# Editing a minibinder against an MXAN-0049 immunity domain

The target is the Immunity MXAN-0049 protein domain-containing protein from Pseudomonadota.

Target sequence: MQVSEIDRDFEFSHYAKGVWSSDHTHKSAFELDAWNPVFNLVFDADGRVDASTVRQYSKHWLVITVKELVPLDVIGVLSQNPRLMPAVNVRLKDAFQRVAPGAAQFIEVDQTWAEYQDCPVPGGPFYLTNLLVSQDSWDPDAMEINKMKRRDGSSMELVEGAKRAVRQSALTSNPIWRESRTGHVLCTDVMKEALQAAGCRGWCFRPVTVTER

Starting binder sequence: SEEARELIERLRSYNLRYIDEVLEMAQDIIEEYGDEDPEVIRAVVRDRFYSVIIDRNDDLDDDDKEEIIELLAELVLAVIENGDYDLYEYLID

Co-folded model of the target and the binder:
Amino acid sequence: MQVSEIDRDFEFSHYAKGVWSSDHTHKSAFELDAWNPVFNLVFDADGRVDASTVRQYSKHWLVITVKELVPLDVIGVLSQNPRLMPAVNVRLKDAFQRVAPGAAQFIEVDQTWAEYQDCPVPGGPFYLTNLLVSQDSWDPDAMEINKMKRRDGSSMELVEGAKRAVRQSALTSNPIWRESRTGHVLCTDVMKEALQAAGCRGWCFRPVTVTER
Amino acid sequence: SEEARELIERLRSYNLRYIDEVLEMAQDIIEEYGDEDPEVIRAVVRDRFYSVIIDRNDDLDDDDKEEIIELLAELVLAVIENGDYDLYEYLID
């Protein structure tokens, strides 16, 4: 079984970068940094967000500022809450739900704007993706993980170098999960193939070694 | 700042594929981790960019790739230290 890390594809992240703004321009995004609605989401004990709480921020726009707008499958979000994946279109959401039912919460983005094109972002609606599955899967004997202490006293773990490996014993029936140590998003070949078949411009998939542990 | 401009010029001198996108990701780090200790920020830069730099720039040798990652870390730290949490003025320039 092959495992891959899901990450932003740089060829499309340039066209898909969005910021939360109080109007249709990226310039107003700075005014919202302390009160970024996606950054300040409240998560319950199961890691879910209340949809009614998300609607409190519906007056803000996800603004894309690119000169050449292409059809988008994925929108990267600057200053996004680190517990969320990027926003996805309906085809990706449906593929995700088909292969991994219940693994993620999808939060509709009410308002998008393509600043240079002066219109809503085509290809919507788009959904912020709250992945609910977490697994301790890294193999620390086959890679280097740095443990760091944040200023608030909490710990975080970060990968050092190019070696990325998961333990075979950590694999479950879950086709996608957030790595519990470092927060990286990992998936099986079944999920990768489903997302690629739906169209996933803006994501890339980097192979990860599966050790015999 | 003058240090940030110098570091961006050094980064641009490597003629990297997708340099503007790399700088936009550096901005994400500034906004997310700007209040953290420098050692944490360096580790985050390395966590996010190592495989990207290695995978996307095959025509650079390994020493250059390591230097680029260090320059990115220095750039992020310089912008934060200077109190200017915005790389957008340097993008596409």

None of these binders has been made or tested; all structures and binding effects are predictions.

## 1. D47L + S51Y

With D47L + S51Y on the binder, predicted affinity falls far below that of the starting design. Binder D47 originally rests against target L158 and hydrogen-bonds to target H184 and the V159 backbone, while binder S51 touches target R206. The mutant cannot be placed reliably. Lost hydrogen bonding or tyrosine's bulk could be responsible.

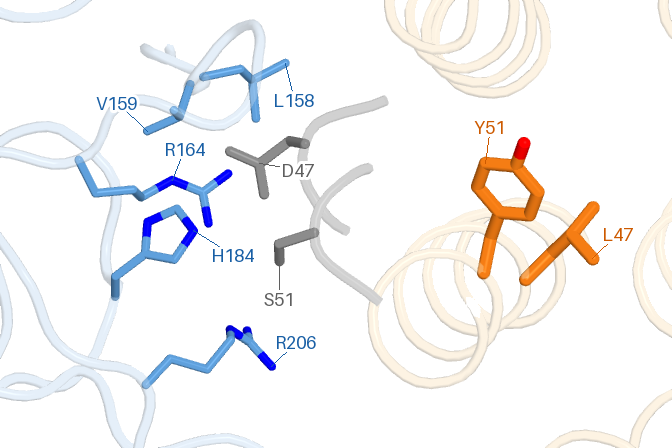
D47L + S51Y overlaid on the earlier pose near target L158, V159, H184 and R206, with old side chains gray, new ones orange and target residues blue. Here and below, any dashes link polar atoms that lie close in one sampled model; some don't hold up in repeat predictions, and the text doesn't count them.

## 2. E36W + D47L

In this model, E36W + D47L appears to leave the binder far worse at binding the target. E36, in a binder loop, forms a salt bridge with target R150 and a hydrogen bond to the R151 backbone. Both edits swap an acid for a hydrophobic group, and no convincing binding mode remains.

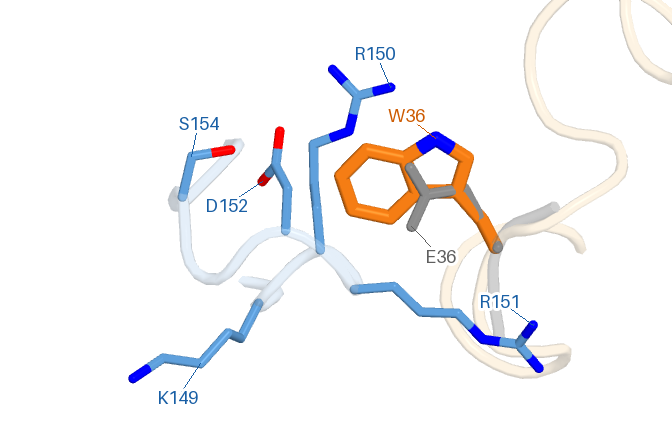
E36W overlaid on the earlier pose, beside target K149, R150 and R151.

## 3. E24L + E36L + D37E

Under E24L + E36L + D37E, the interface is predicted to become much weaker. Beforehand, binder E24 touches target K17, and binder E36 and D37 pair with target R150 and R151. The mutant's placement is uncertain. Disturbing the acidic loop is a plausible cause, though no edit is isolated.

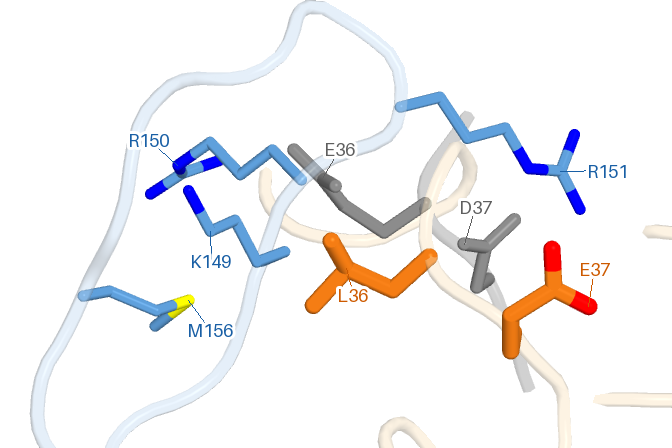
E36L + D37E near target R150, R151 and M156.

## 4. I53L + R56L + L91K

The I53L + R56L + L91K mutant has higher predicted affinity than the starting design. In binder helix 3, R56 gives up a salt bridge with target D9, and the new leucine lies against target F10, a natural partner for a nonpolar side chain. Binder positions 53 and 91 make no lasting contact before or after.

Elsewhere, binder Y85 meets target F30, and binder D28 loses its bridge to target R8. The credit cannot be divided, and all three edits carry forward as the current lead.

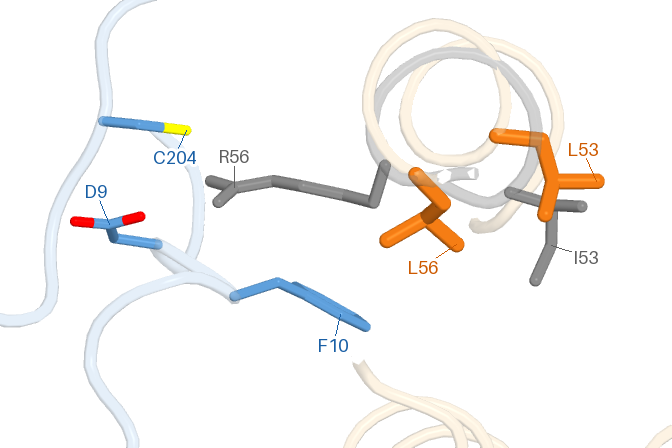
R56L + I53L with target D9, F10 and C204.

## 5. Y33F + D47S + L56Q

As modelled, Y33F + D47S + L56Q leaves binding about level with the current lead. Binder F33 keeps target M156 and adds R150, binder S47 retains target L158 and V159, and binder Q56 still touches target F10. The binder shifts, shedding contacts that include its R46 bridge to target E160. Gains and losses may cancel, and the edits are not kept.

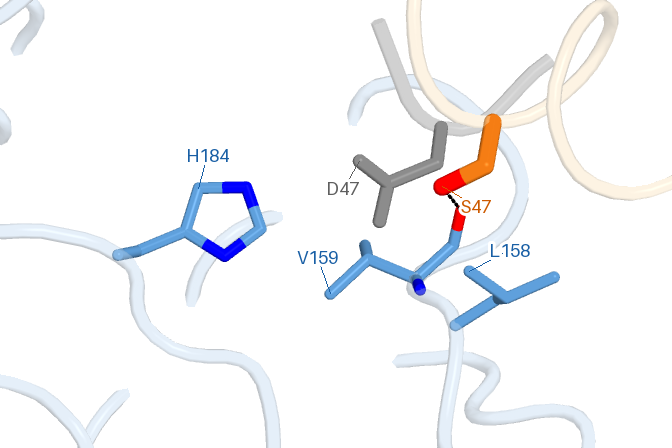
D47S with target L158, V159 and H184.

## 6. S51D

Under S51D, the interface is expected to become much weaker. Binder S51, in helix 3, only grazes target R164 and R206. Aspartate gains a salt bridge with R164 but also sits near target E5, and binder E31 loses touch with target L78. Repulsion from E5 may outweigh the new pairing.

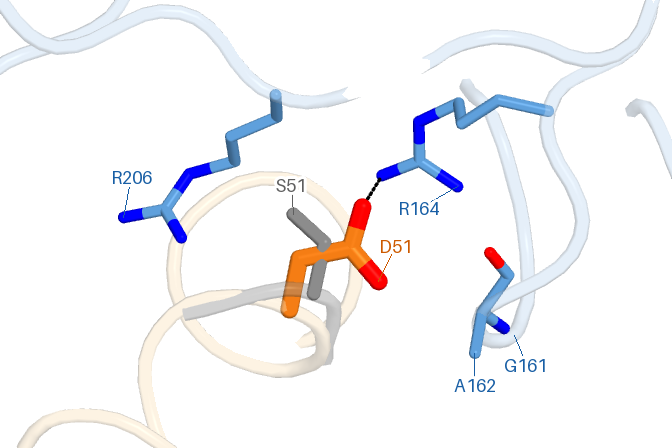
S51D among target G161, A162, R164 and R206.

## 7. E36A

With E36A alone, predicted affinity drops far below that of the current lead. Alanine can neither pair with target R150 nor hydrogen-bond to the R151 backbone through its side chain, and the binder has no dependable placement. This suggests that the glutamate anchors the loop.

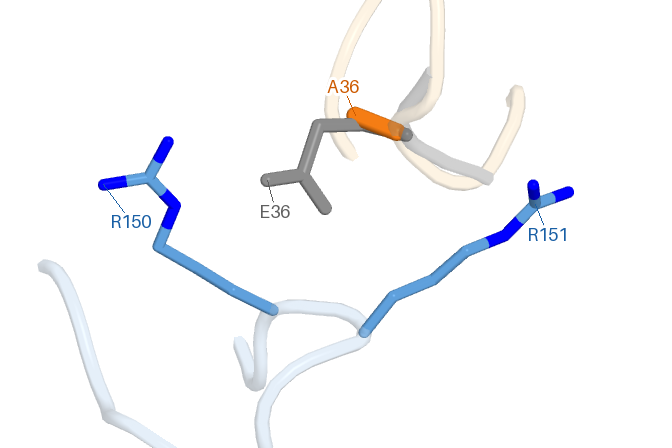
E36A overlaid on the earlier pose, beside target R150 and R151.

## 8. D37E + E39Y + R46E

In this model, D37E + E39Y + R46E makes binding far worse. The binder docks differently: its residue 37 moves from target R151 to R150, and its residue 39 from target M148 to P82. Binder residue 46, now negative, leaves target E160 for R8 and K17. The charge reversal may drive the move, and the new salt bridges apparently do not compensate.

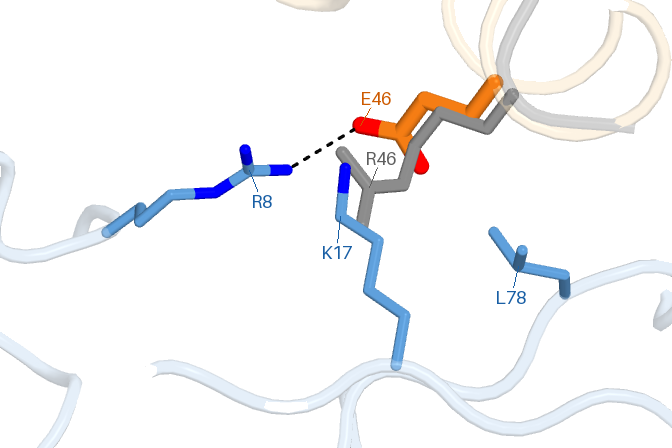
R46E near target R8, K17 and L78, with the old binder overlaid on the new pose.

## 9. D47S + Y88E

Under D47S + Y88E, the predicted interface is about as strong as before. Binder S47 keeps target L158 and V159, while binder residue 88 trades a hydrogen bond with target K17 for a glancing contact with H26. Binder D93 gains a backbone hydrogen bond with target K67, and binder Y50 loses target A162. The current lead stands.

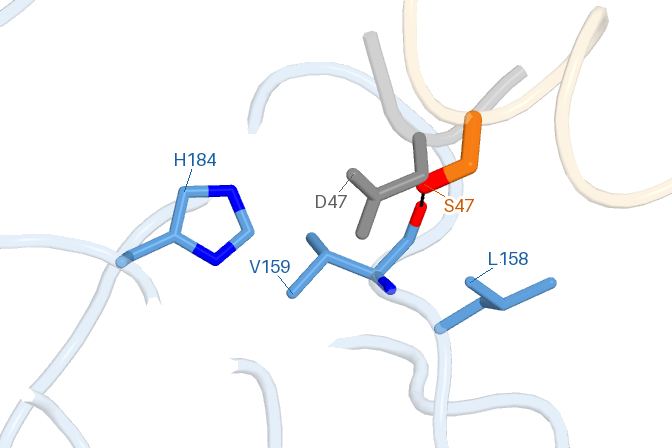
D47S beside target L158, V159 and H184.

## 10. E32Q + E36N + E39Q

Putting E32Q + E36N + E39Q on the binder sharply lowers predicted affinity. Neutral amides replace acids that brush target P82, pair with target R150 and lean on target M148, respectively. No clear docking emerges. Losing E36 could be explanation enough, given E36A.

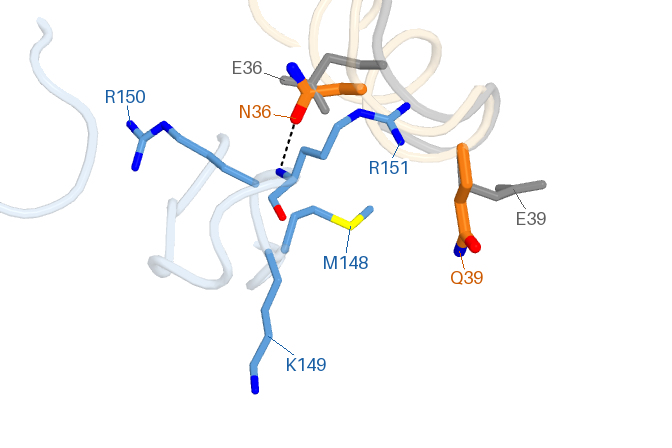
E36N + E39Q near target M148, R150 and R151.

## 11. D47S

In this model, D47S alone appears to leave the binder no better or worse at binding. Serine loses the hydrogen bonds to target H184 and R164 but keeps the L158 contact and V159 backbone bond, while contacts elsewhere reshuffle. A small polar side chain seems sufficient here, whereas leucine could not supply that bond. The current lead keeps D47.

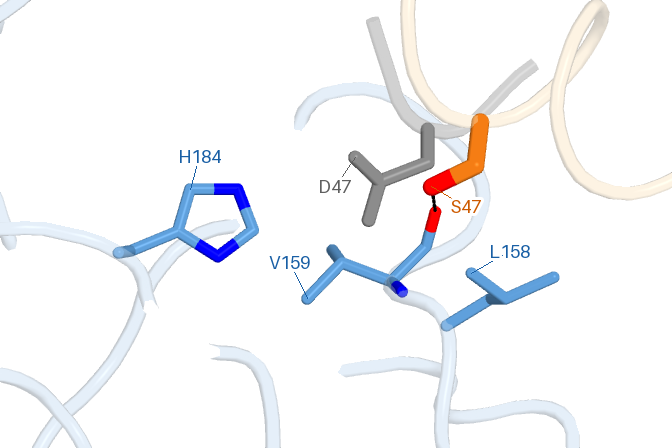
D47S facing target L158, V159 and H184.

## 12. M25E

Under M25E, the interface is predicted to become stronger. In binder helix 2, methionine touches target F10. Glutamate preserves that contact and adds salt bridges with target R8 and K17. It probably suits this patch because its carbon stem can meet the ring while its tip reaches the positive charges. M25E joins the current lead.

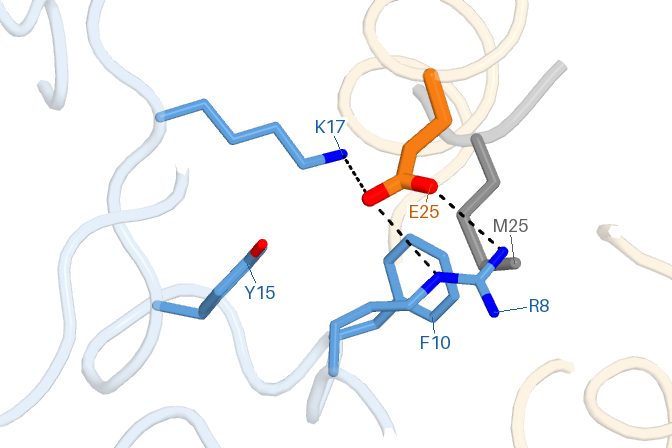
M25E with target R8, F10, Y15 and K17.

## 13. R17K + E25L + E32Q

The R17K + E25L + E32Q mutant has lower predicted affinity than the current lead. Binder L25 keeps target F10 but cannot pair with target R8 or K17. Binder residue 17 loses its bridge to target E11, and binder residue 32 its faint contact with target P82. Lost charge pairing is the likely cost, even though binder D28 picks up target R8.

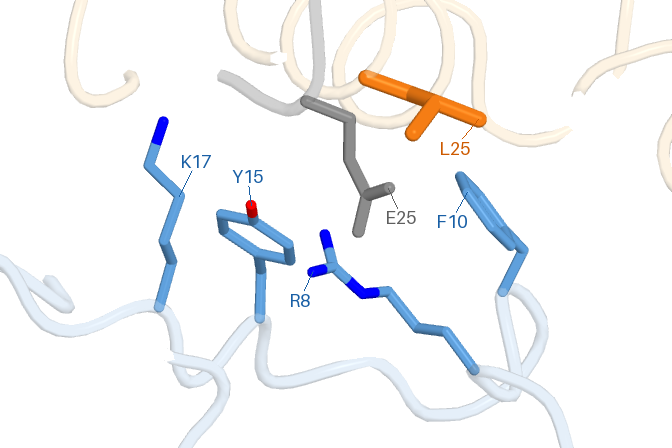
E25L with target R8, F10, Y15 and K17.

## 14. D20N + A43Q

As modelled, D20N + A43Q makes the binder better at binding the target. In binder helix 3, glutamine keeps alanine's contact with target M148 and reaches far enough to hydrogen-bond to N146. Binder residue 20 has no stable contact in either form. Q43 is the likelier contributor, but it is not tested alone and other contacts also change. Both edits enter the current lead.

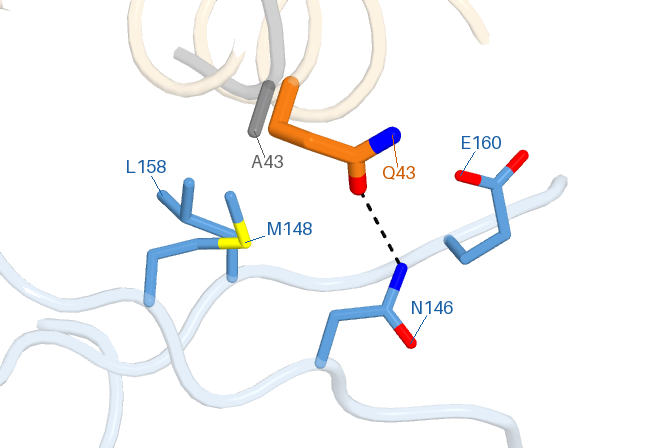
A43Q near target N146, M148, L158 and E160.

## 15. E24D + D28E

Under E24D + D28E, the computed interface becomes weaker. The shorter binder D24 loses its bridge to target R8, while the longer binder E28 gains one and keeps target K17 and L78. Binder E21 also loses target R8, and binder R48 its bridge to target D7. Since charge is unchanged, reach seems to matter.

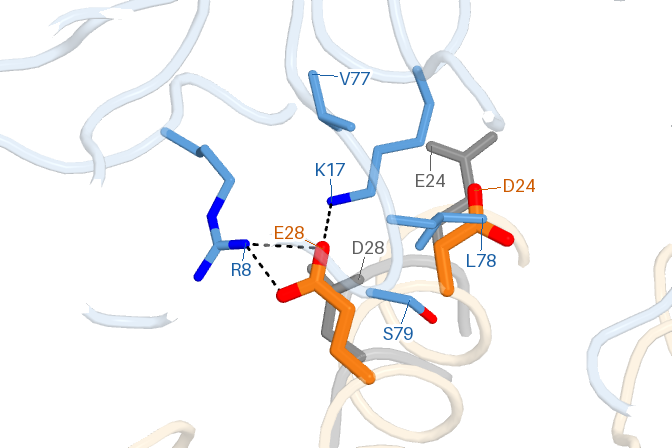
E24D + D28E beside target R8, K17 and L78.

## 16. R48Y + Y88E

With R48Y + Y88E, predicted affinity falls steeply from the current lead. Binder R48 pairs with target D7, whereas tyrosine merely skims D7 and F10. Binder residue 88 goes from grazing target K17 and L78 to hydrogen-bonding with T65. Y88E is tolerated in mutant 9, so suspicion falls on R48Y, although the backgrounds differ.

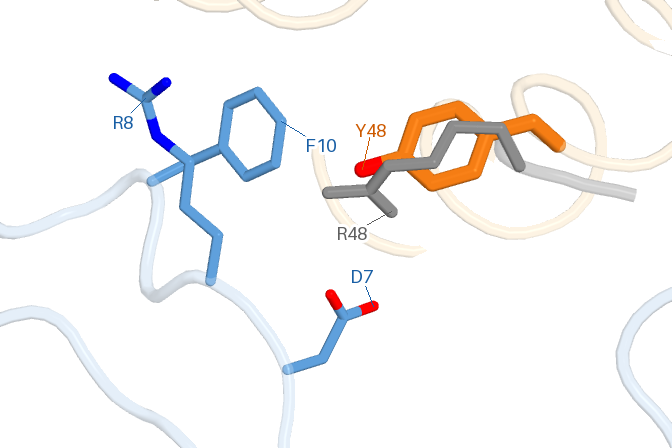
R48Y with target D7, R8 and F10.

## 17. E39G

In this model, E39G appears to leave the binder worse at binding. Binder E39 lies against target M148, which glycine hardly reaches, and contacts with target A29, F30 and R164 also disappear. Besides removing surface, glycine may loosen binder helix 3.

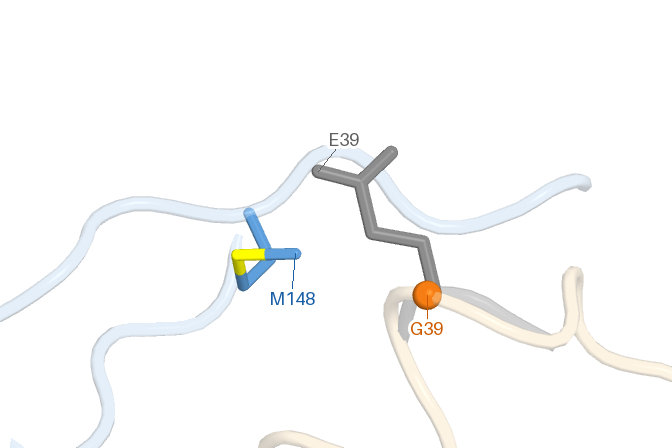
E39G beside target M148.

## 18. E21K + E36V + V52S

Under E21K + E36V + V52S, the interface is expected to become far weaker. In the current lead, binder E21 touches target R8 and F10, binder E36 holds target R150 and R151, and binder V52 meets target F10. The mutant finds no trustworthy position. Losing E36 may suffice, and a lysine near target R8 could add repulsion.

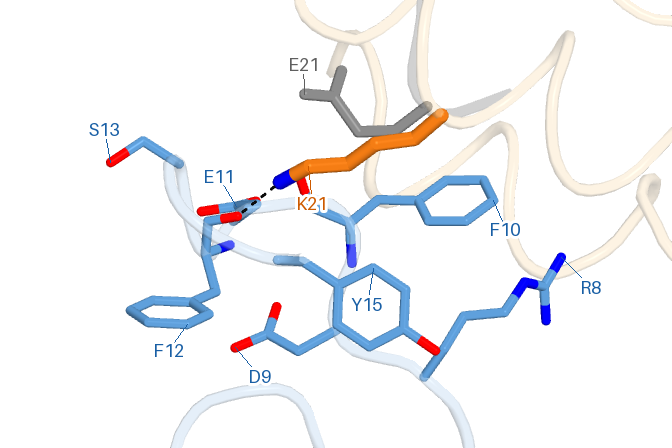
E21K near target R8, D9, F10 and E11.

## What this target wants

The best design is mutant 14, which carries D20N + M25E + A43Q + I53L + R56L + L91K and is predicted to bind far better than the start.

Final binder sequence: SEEARELIERLRSYNLRYINEVLEEAQDIIEEYGDEDPEVIRQVVRDRFYSVLIDLNDDLDDDDKEEIIELLAELVLAVIENGDYDLYEYKID

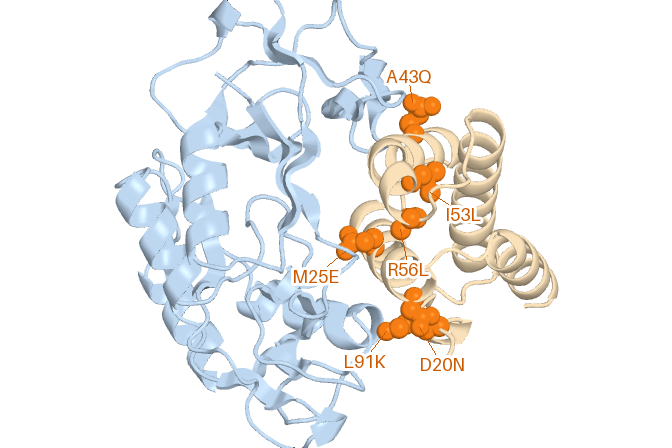
The final complex, with the target pale blue, the binder pale orange and side chains that differ from the start as orange spheres.

The predictions favor glutamate at binder position 36, facing target R150 and R151. Every mutant that replaces it fares far worse. They also favor an acidic face on binder helix 2, with E24, E25 and D28 meeting target R8 and K17, while binder Y18, V52 and L56 gather around target F10.

Along binder helix 3, the favored arrangement has E39 and Q43 against target M148, with Q43 also reaching N146. Binder position 47 suits a small hydrogen-bonding residue, aspartate or serine, for the target V159 backbone. Binder R46 and R48 complement target E160 and D7, though neither is edited alone.

The predictions argue against aspartate at binder position 51, glycine at 39 and, less directly, leucine at 47 or swapping the acid lengths at 24 and 28. A new salt bridge looks most useful when it preserves existing packing and avoids nearby like charges.